# Mutating a minibinder against ribosome hibernation promoting factor

The target is ribosome hibernation promoting factor from Pseudomonadota.

Target sequence: MKINITGHHLEITNGINDHIHNKIKKIKGHADYILEVKVILSVDNITHNAEANIHLPKTTLHAKCSSNDMYKSIDLLINKLDKQIIKHKEKMTDHHPLDNPKRADFSNEN

Starting binder sequence: GKSPEENALEFSREISKGKKPLGVKDLSPREIFEYAKRFMYYGRSGLEDARKDEKDKKIRKAIIALIKILKKLYKKELNQ

In silico complex, binder last:
């Protein structure tokens, strides 16, 4: 798995780099098929933005989070990506167009 | 709006304009600017990261005092 971290008009410090790598270990731990994670960090006045694309074999997942602390924004981003990975993983193992008929009456329970 | 560097320079100038707060006396004007810049680019957690890496106890205490000053400044701004 490749990890690319880019700062738009800000330096990617060792602390930020280590924080991102440590948090991505959580996602890697239950999604070995991830090809690449691209993270983009930026700051606009007091808003700290963290955005990422996760490249999977057949698709790309995307998320962006903002807060008043860059480490917080990274944490929010990783949690959001983790939820998307879990949802995508469930669709891969359980989803089949013929195995999931389009009945509206009982789909609300899930 | 203002860049994080412009905000940090403005803060450093304000701290240096009068009598330095007791807690930051062990920081040079350049150090105050650099730590304020780290706060502006990365937030409180980024400045806490710099404190953890600092081996000098006097400097660590000064960074803690600086965090308190910056936190107060932005708390008032957000509340007003």
């Amino acid at each position: 798995m490749k990890i690319n971290i880019t700062g738009h008009h800000l330096e990617i410090t060792n602390g930020i780099n280590d924080h991102i790598h440590n948090k991505i270990k959580k996602i890697k731990g239950h999604a070995d098929y991830i090809l690449e994670v691209k993270v983009i960090l930026s700051v606009d006045n007091i808003t700290h933005n963290a955005e990422a694309n996760i490249h999977l074999p057949k698709t790309t997942l995307h998320a962006k989070c903002s807060s008043n602390d860059m480490y917080k924004s990274i944490d929010l981003l990783i949690n959001k990506l983790d939820k998307q990975i879990i949802k995508h993983k469930e669709k891969m193992t359980d989803h089949h167009p013929l195995d999931n008929p389009k009945r509206a009456d009982f789909s609300n329970e899930n | 709006g203002k860049s994080p560097e412009e905000n940090a320079l403005e803060f450093s100038r304000e701290i240096s304009k009068g009598k330095k707060p007791l807690g930051v006396k062990d920081l040079s004007p350049r150090e105050i600017f650099e730590y304020a810049k780290r706060f502006m680019y990365y937030g409180r957690s980024g400045l806490e990261d710099a404190r953890k890496d600092e081996k000098d106890k006097k400097i660590r205490k000064a960074i803690i005092a600086l965090i308190k000053i910056l936190k107060k400044l932005y708390k008032k701004e957000l509340n007003q």

All structures and binding effects described here are computed predictions; none is measured.

## Mutant 1

Problem: In the starting design, our first incumbent, binder Pro4 rests against target Val43, and binder Asn7 grazes target Asn45. Does Pro4Ala + Asn7His reduce the predicted hold on the target?

Solution: Yes, the predicted hold is greatly reduced. No reliable bound arrangement emerges. Losing proline's rigid contact in helix 1 may matter, but the two mutations cannot be judged separately.

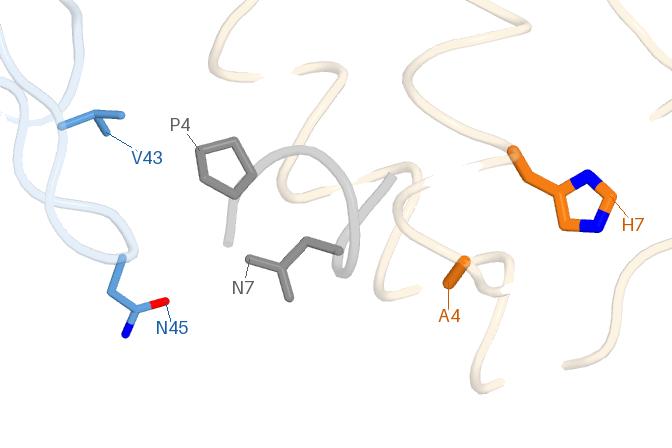
Pro4Ala + Asn7His overlaid on the incumbent's pose, with old side chains gray, new ones orange, and target Val43 and Asn45 blue. These views use one predicted model apiece and draw its polar contacts as dashes; the text goes by what most predictions agree on, which may be fewer bonds.

## Mutant 2

Problem: Binder Arg44, at the start of helix 3, hydrogen-bonds through its backbone to target Asp69. Verdict on Arg44Pro?

Solution: Beneficial in the prediction, and this mutant becomes the incumbent. Proline has no backbone NH to donate and instead nestles against Asp69. It often suits a helix's first turn, so added rigidity may outweigh the lost bond.

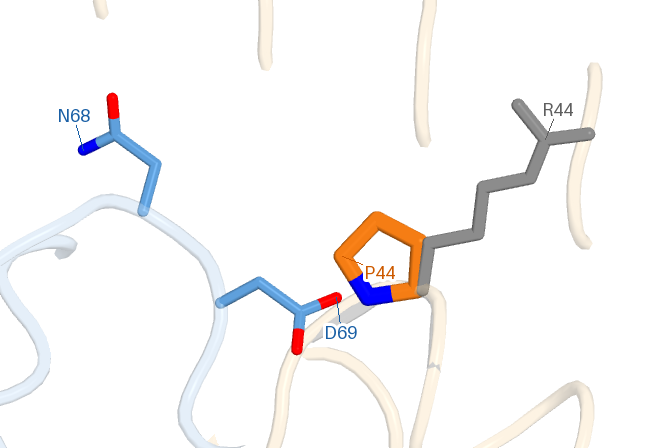
Arg44Pro beside target Asn68 and Asp69.

## Mutant 3

Problem: The backbone of binder Gly43, in a loop, hydrogen-bonds to target His48. Claim: Gly43Tyr is predicted to bind better than the incumbent. Agree or disagree?

Solution: Disagree; predicted binding is far worse. The binder cannot be placed with confidence. This short turn between helices probably needs glycine's small size or unusual backbone angles.

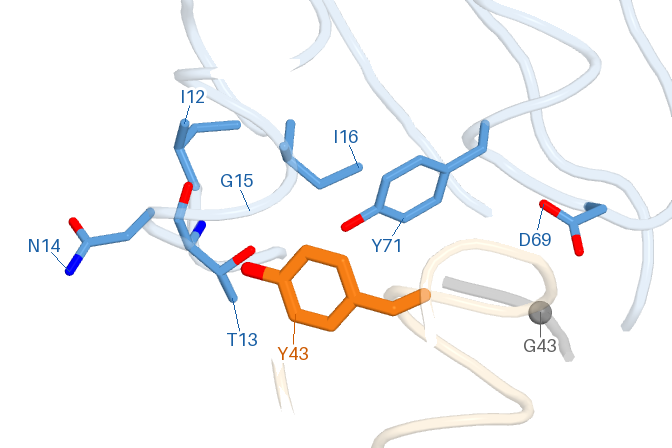
Gly43Tyr overlaid on the incumbent's pose, with target residues including Thr13, Ile16, Asp69 and Tyr71.

## Mutant 4

Problem: Binder Met40, in helix 2, also bonds to target His48 through its backbone. Is Met40Asp expected to make the binder stickier?

Solution: No, it is expected to be much less sticky. No dependable complex is found. Aspartate offers the same backbone atoms, so the cause may be its charge or its poorer support of the helix.

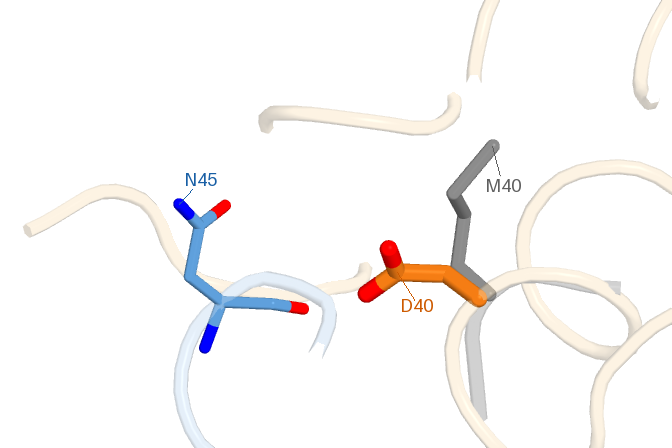
Met40Asp overlaid on the incumbent's pose, near target Asn45.

## Mutant 5

Problem: Binder Tyr42, ending helix 2, lies against target Leu10, Thr13 and Ile16. Its hydroxyl bonds to the backbone of target Glu11, and its backbone to that of target Met70. Binder Gly43 bonds to target His48. Does Tyr42Trp + Gly43Asn loosen the modelled hold?

Solution: Yes, the modelled hold is far looser. The binding position becomes uncertain. Tryptophan may fit poorly, asparagine may strain the turn, or both.

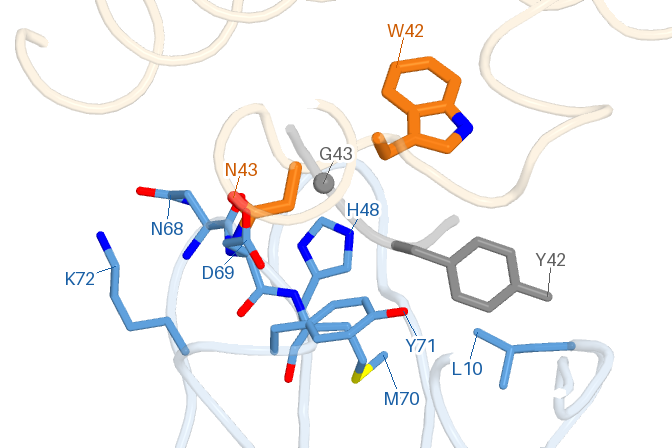
Tyr42Trp + Gly43Asn overlaid on the incumbent's pose, with target residues including Leu10, His48 and Met70.

## Mutant 6

Problem: Binder Ile64, in helix 4, makes no lasting contact with the target. Verdict on Ile64Lys?

Solution: Predicted to be beneficial, so it joins Arg44Pro in the incumbent. Lysine makes no lasting contact either, and the interface does not explain the gain.

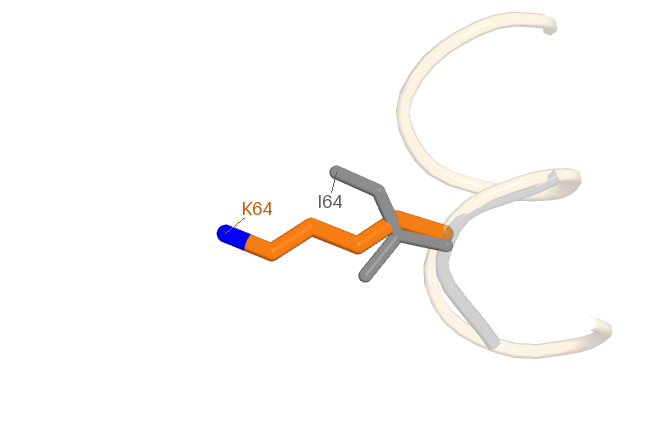
Ile64Lys, with no target residue close enough to draw.

## Mutant 7

Problem: Binder Lys2, in the opening loop, shares a backbone-to-backbone hydrogen bond with target Asn45. Claim: Lys2Arg improves on the incumbent's predicted binding. Agree or disagree?

Solution: Disagree; the prediction is about equal, and Lys2 stays. Arginine keeps the same bond, which plausibly depends little on which long, positive side chain is attached.

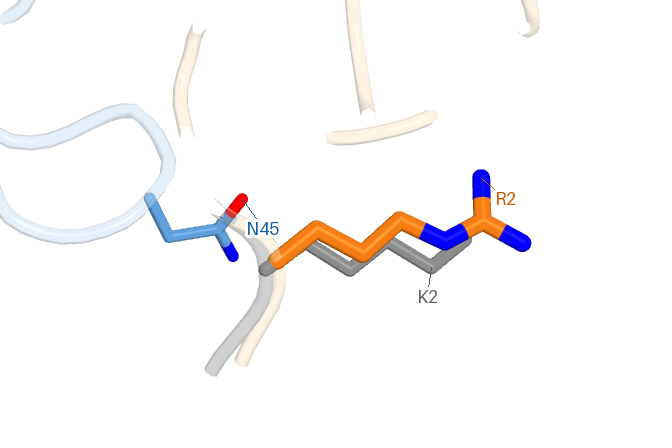
Lys2Arg beside target Asn45.

## Mutant 8

Problem: Binder Tyr42 covers target Leu10, Thr13 and Ile16 and bonds to the backbones of target Glu11 and Met70. Is Tyr42Gln predicted to make the binder stickier?

Solution: No, it is predicted to be less sticky. Glutamine keeps the Ile16 contact and Met70 bond, and it hydrogen-bonds to Thr13, but loses Leu10 and Glu11. The new polar contact seems to compensate only partly.

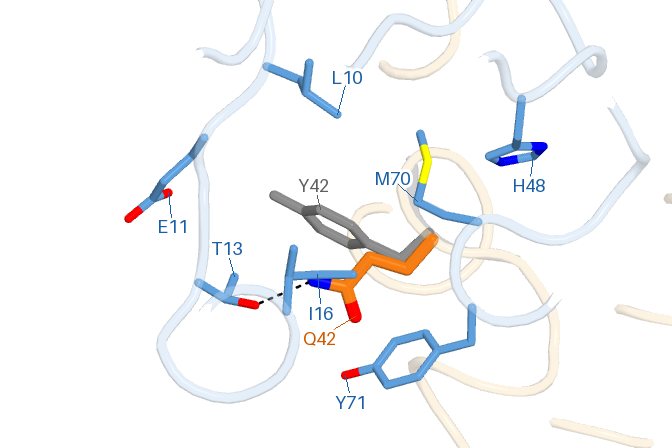
Tyr42Gln among target residues including Leu10, Glu11, Thr13 and Ile16.

## Mutant 9

Problem: Binder Tyr42 presents a ring to target Leu10, Thr13 and Ile16, and a hydroxyl to target Glu11. May I ask whether Tyr42Met reduces the computed hold?

Solution: Yes, the computed hold drops sharply. No trustworthy bound structure results. Methionine is hydrophobic but has neither ring nor hydroxyl, suggesting that greasiness alone is insufficient here.

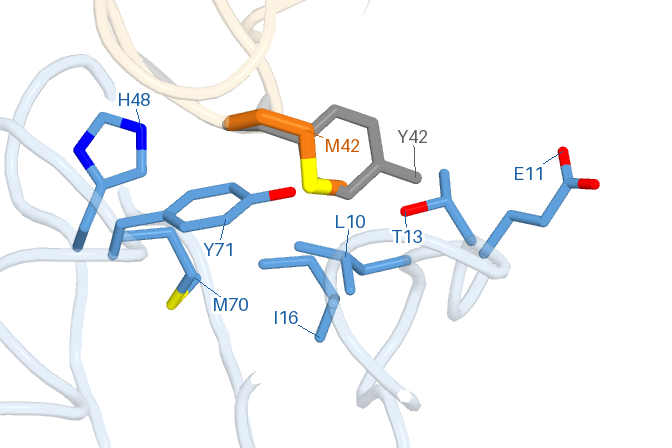
Tyr42Met with target residues including Leu10, Thr13, Ile16 and Met70.

## Mutant 10

Problem: The hydroxyl of binder Tyr42 reaches the backbone of target Glu11, and phenylalanine is the same ring without it. Verdict on Tyr42Phe?

Solution: Strongly detrimental in the prediction. The ring still meets target Leu10, Thr13 and Ile16, and it leans on target Met70 while keeping that backbone bond, but the Glu11 bond is gone. Since glutamine costs less than phenylalanine or methionine, a side-chain hydrogen bond to this target loop appears especially valuable.

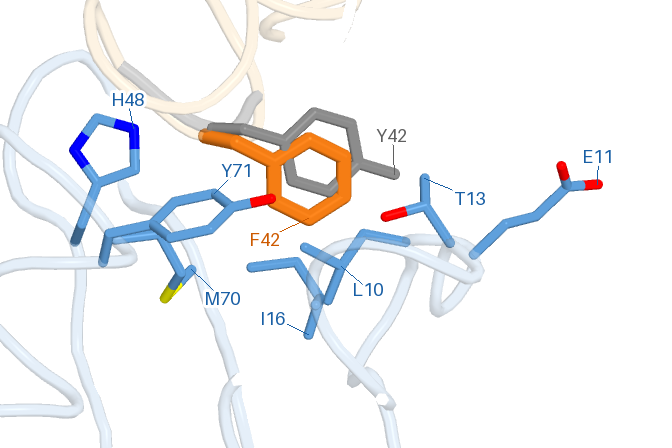
Tyr42Phe with target residues including Leu10, Glu11, Ile16 and Met70.

## Mutant 11

Problem: In helix 4, binder Tyr74 presses against target Ile46 and Asn68 and hydrogen-bonds to both backbones, while binder Glu77 brushes Ile46. Claim: Tyr74Leu + Glu77Lys is a better predicted binder than the incumbent. Agree or disagree?

Solution: Agree, it is predicted to bind far better, and both mutations enter the incumbent. Leu74 and Lys77 both settle against Ile46. Tyrosine's bonds disappear, but binder Asn7 gains one to the backbone of target Asn45. Leucine and lysine's hydrocarbon stem may enclose the nonpolar Ile46 better, though neither mutation can be credited alone.

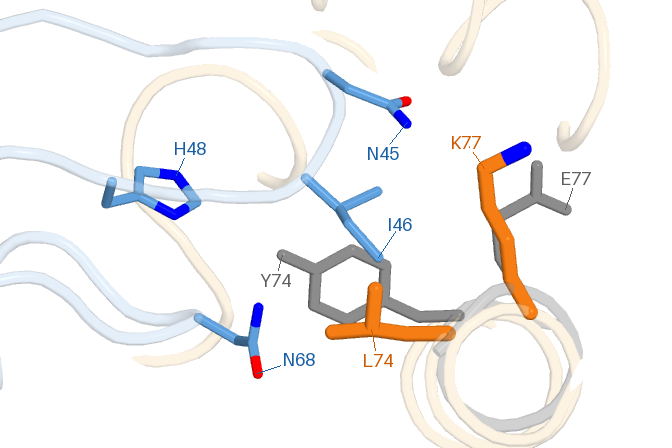
Tyr74Leu + Glu77Lys with target Asn45, Ile46, His48 and Asn68.

## Mutant 12

Problem: Binder Tyr41, in helix 2, touches target Leu10 and bonds through its backbone to target His48. Binder Asp49, in helix 3, hydrogen-bonds to target Tyr71. Is Tyr41Ser + Asp49Asn expected to be stickier?

Solution: No, expected stickiness is about unchanged, and the incumbent stays. Ser41 only skims target Leu10, Val43, His48 and Met70, and Asn49 hardly reaches Tyr71. A new bond from the backbone of binder Gly1 to target Asp44 may offset the losses, or the old contacts may contribute little.

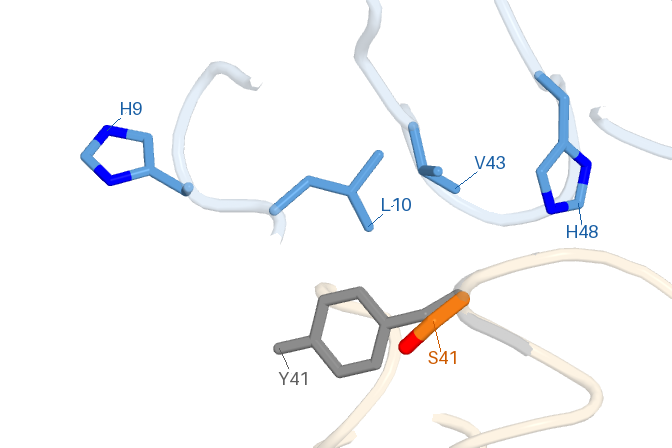
Tyr41Ser with target His9, Leu10, Val43 and His48.

## Mutant 13

Problem: Binder Pro4 sits against target Val43. Does Pro4Tyr weaken the predicted hold?

Solution: Yes, the predicted hold is much weaker. Tyrosine still meets Val43, but binder Leu78 loses contact with target Asn68. The larger residue may shift the binder, or helix 1 may miss proline's rigidity, which would also fit mutant 1.

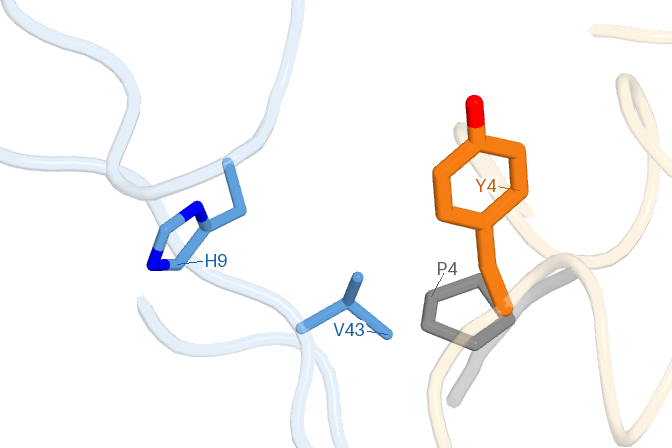
Pro4Tyr beside target His9 and Val43.

## Mutant 14

Problem: Binder Gly46, in helix 3, lightly touches target Tyr71. Verdict on Gly46Val?

Solution: Highly detrimental to predicted binding. The model finds no convincing placement. Branched valine probably crowds a spot where the helix passes close to Tyr71.

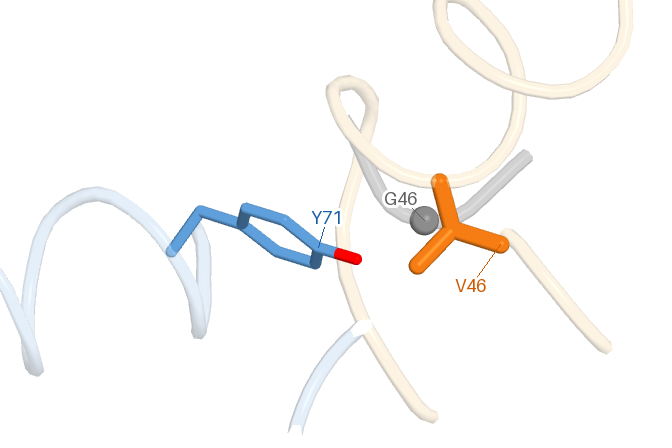
Gly46Val beside target Tyr71.

## Mutant 15

Problem: Binder Gly46 grazes target Tyr71, and binder Leu78, in helix 4, rests on target Ile46 and Asn68. Claim: Gly46Ser + Leu78Ile beats the incumbent in predicted binding. Agree or disagree?

Solution: Disagree; it is predicted to bind far worse. Both positions keep their contacts, but binder Asp49 loses its bond to Tyr71. Crowding by serine would fit the valine result, although isoleucine may contribute. Mutant 12 loses the same bond without net cost, so that loss may not be the whole explanation.

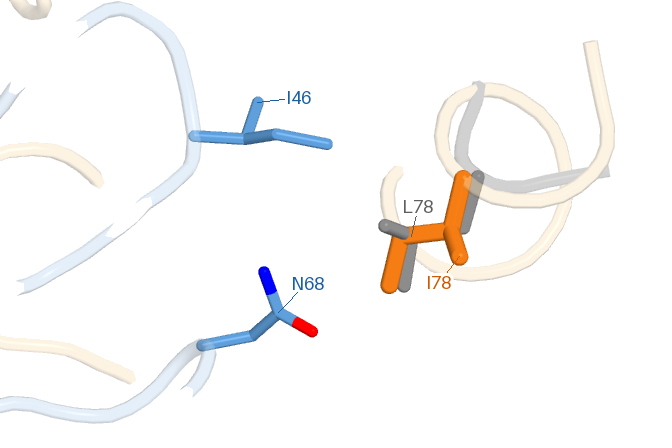
Leu78Ile with target Ile46 and Asn68.

## Mutant 16

Problem: Binder Phe39, in helix 2, makes glancing contact with target His48. Is Phe39Leu predicted to make the binder stickier?

Solution: No, it is predicted to be less sticky. Leucine touches His48 just as lightly, so target contacts leave the decline unexplained.

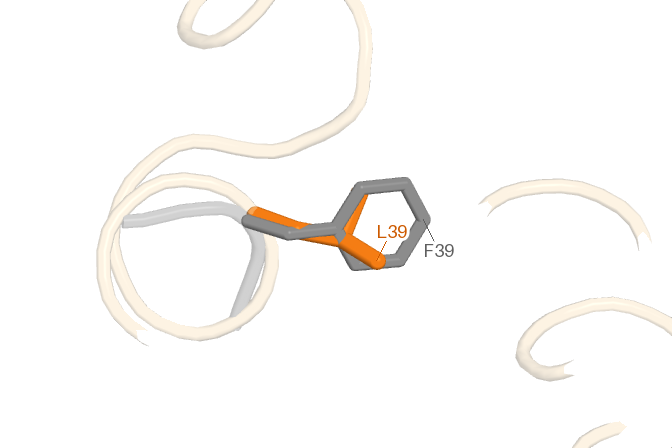
Phe39Leu, with no target residue close enough to draw.

## What the target wants

The best design overall carries Arg44Pro + Ile64Lys + Tyr74Leu + Glu77Lys. It is predicted to bind far better than the start, with a confidently modelled interface.

Final binder sequence: GKSPEENALEFSREISKGKKPLGVKDLSPREIFEYAKRFMYYGPSGLEDARKDEKDKKIRKAIKALIKILKKLLKKKLNQ

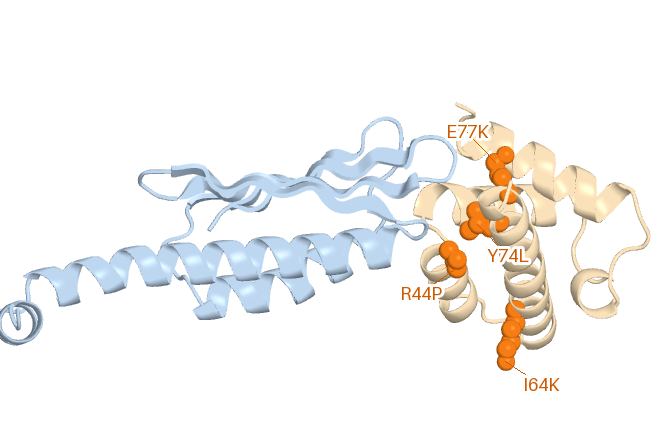
The final complex, with the target pale blue, the binder pale orange, and side chains that differ from the start as orange spheres.

The predictions favor tyrosine at binder position 42, with its ring against target Leu10, Thr13 and Ile16 and hydrogen bonds to the backbones of target Glu11 and Met70. Around it, the binder backbone at 40, 41 and 43 bonds to target His48. Binder Pro44 and the small, polar Ser45 engage target Asp69, while glycine is preferred at binder positions 43 and 46.

Along target Val43 to Ile46, they favor hydrocarbon from binder Leu74, Lys77 and Leu78 around Ile46, compact binder Pro4 on Val43, and hydrogen bonds to Asn45 from binder Asn7 and the backbone of binder Lys2. Away from the interface, lysine is preferred to isoleucine at binder position 64.

In the binder, the predictions tolerate Lys2Arg and Tyr41Ser + Asp49Asn. They argue against replacing Tyr42 or Pro4, enlarging Gly43 or Gly46, putting aspartate at 40, or trading Phe39 for leucine.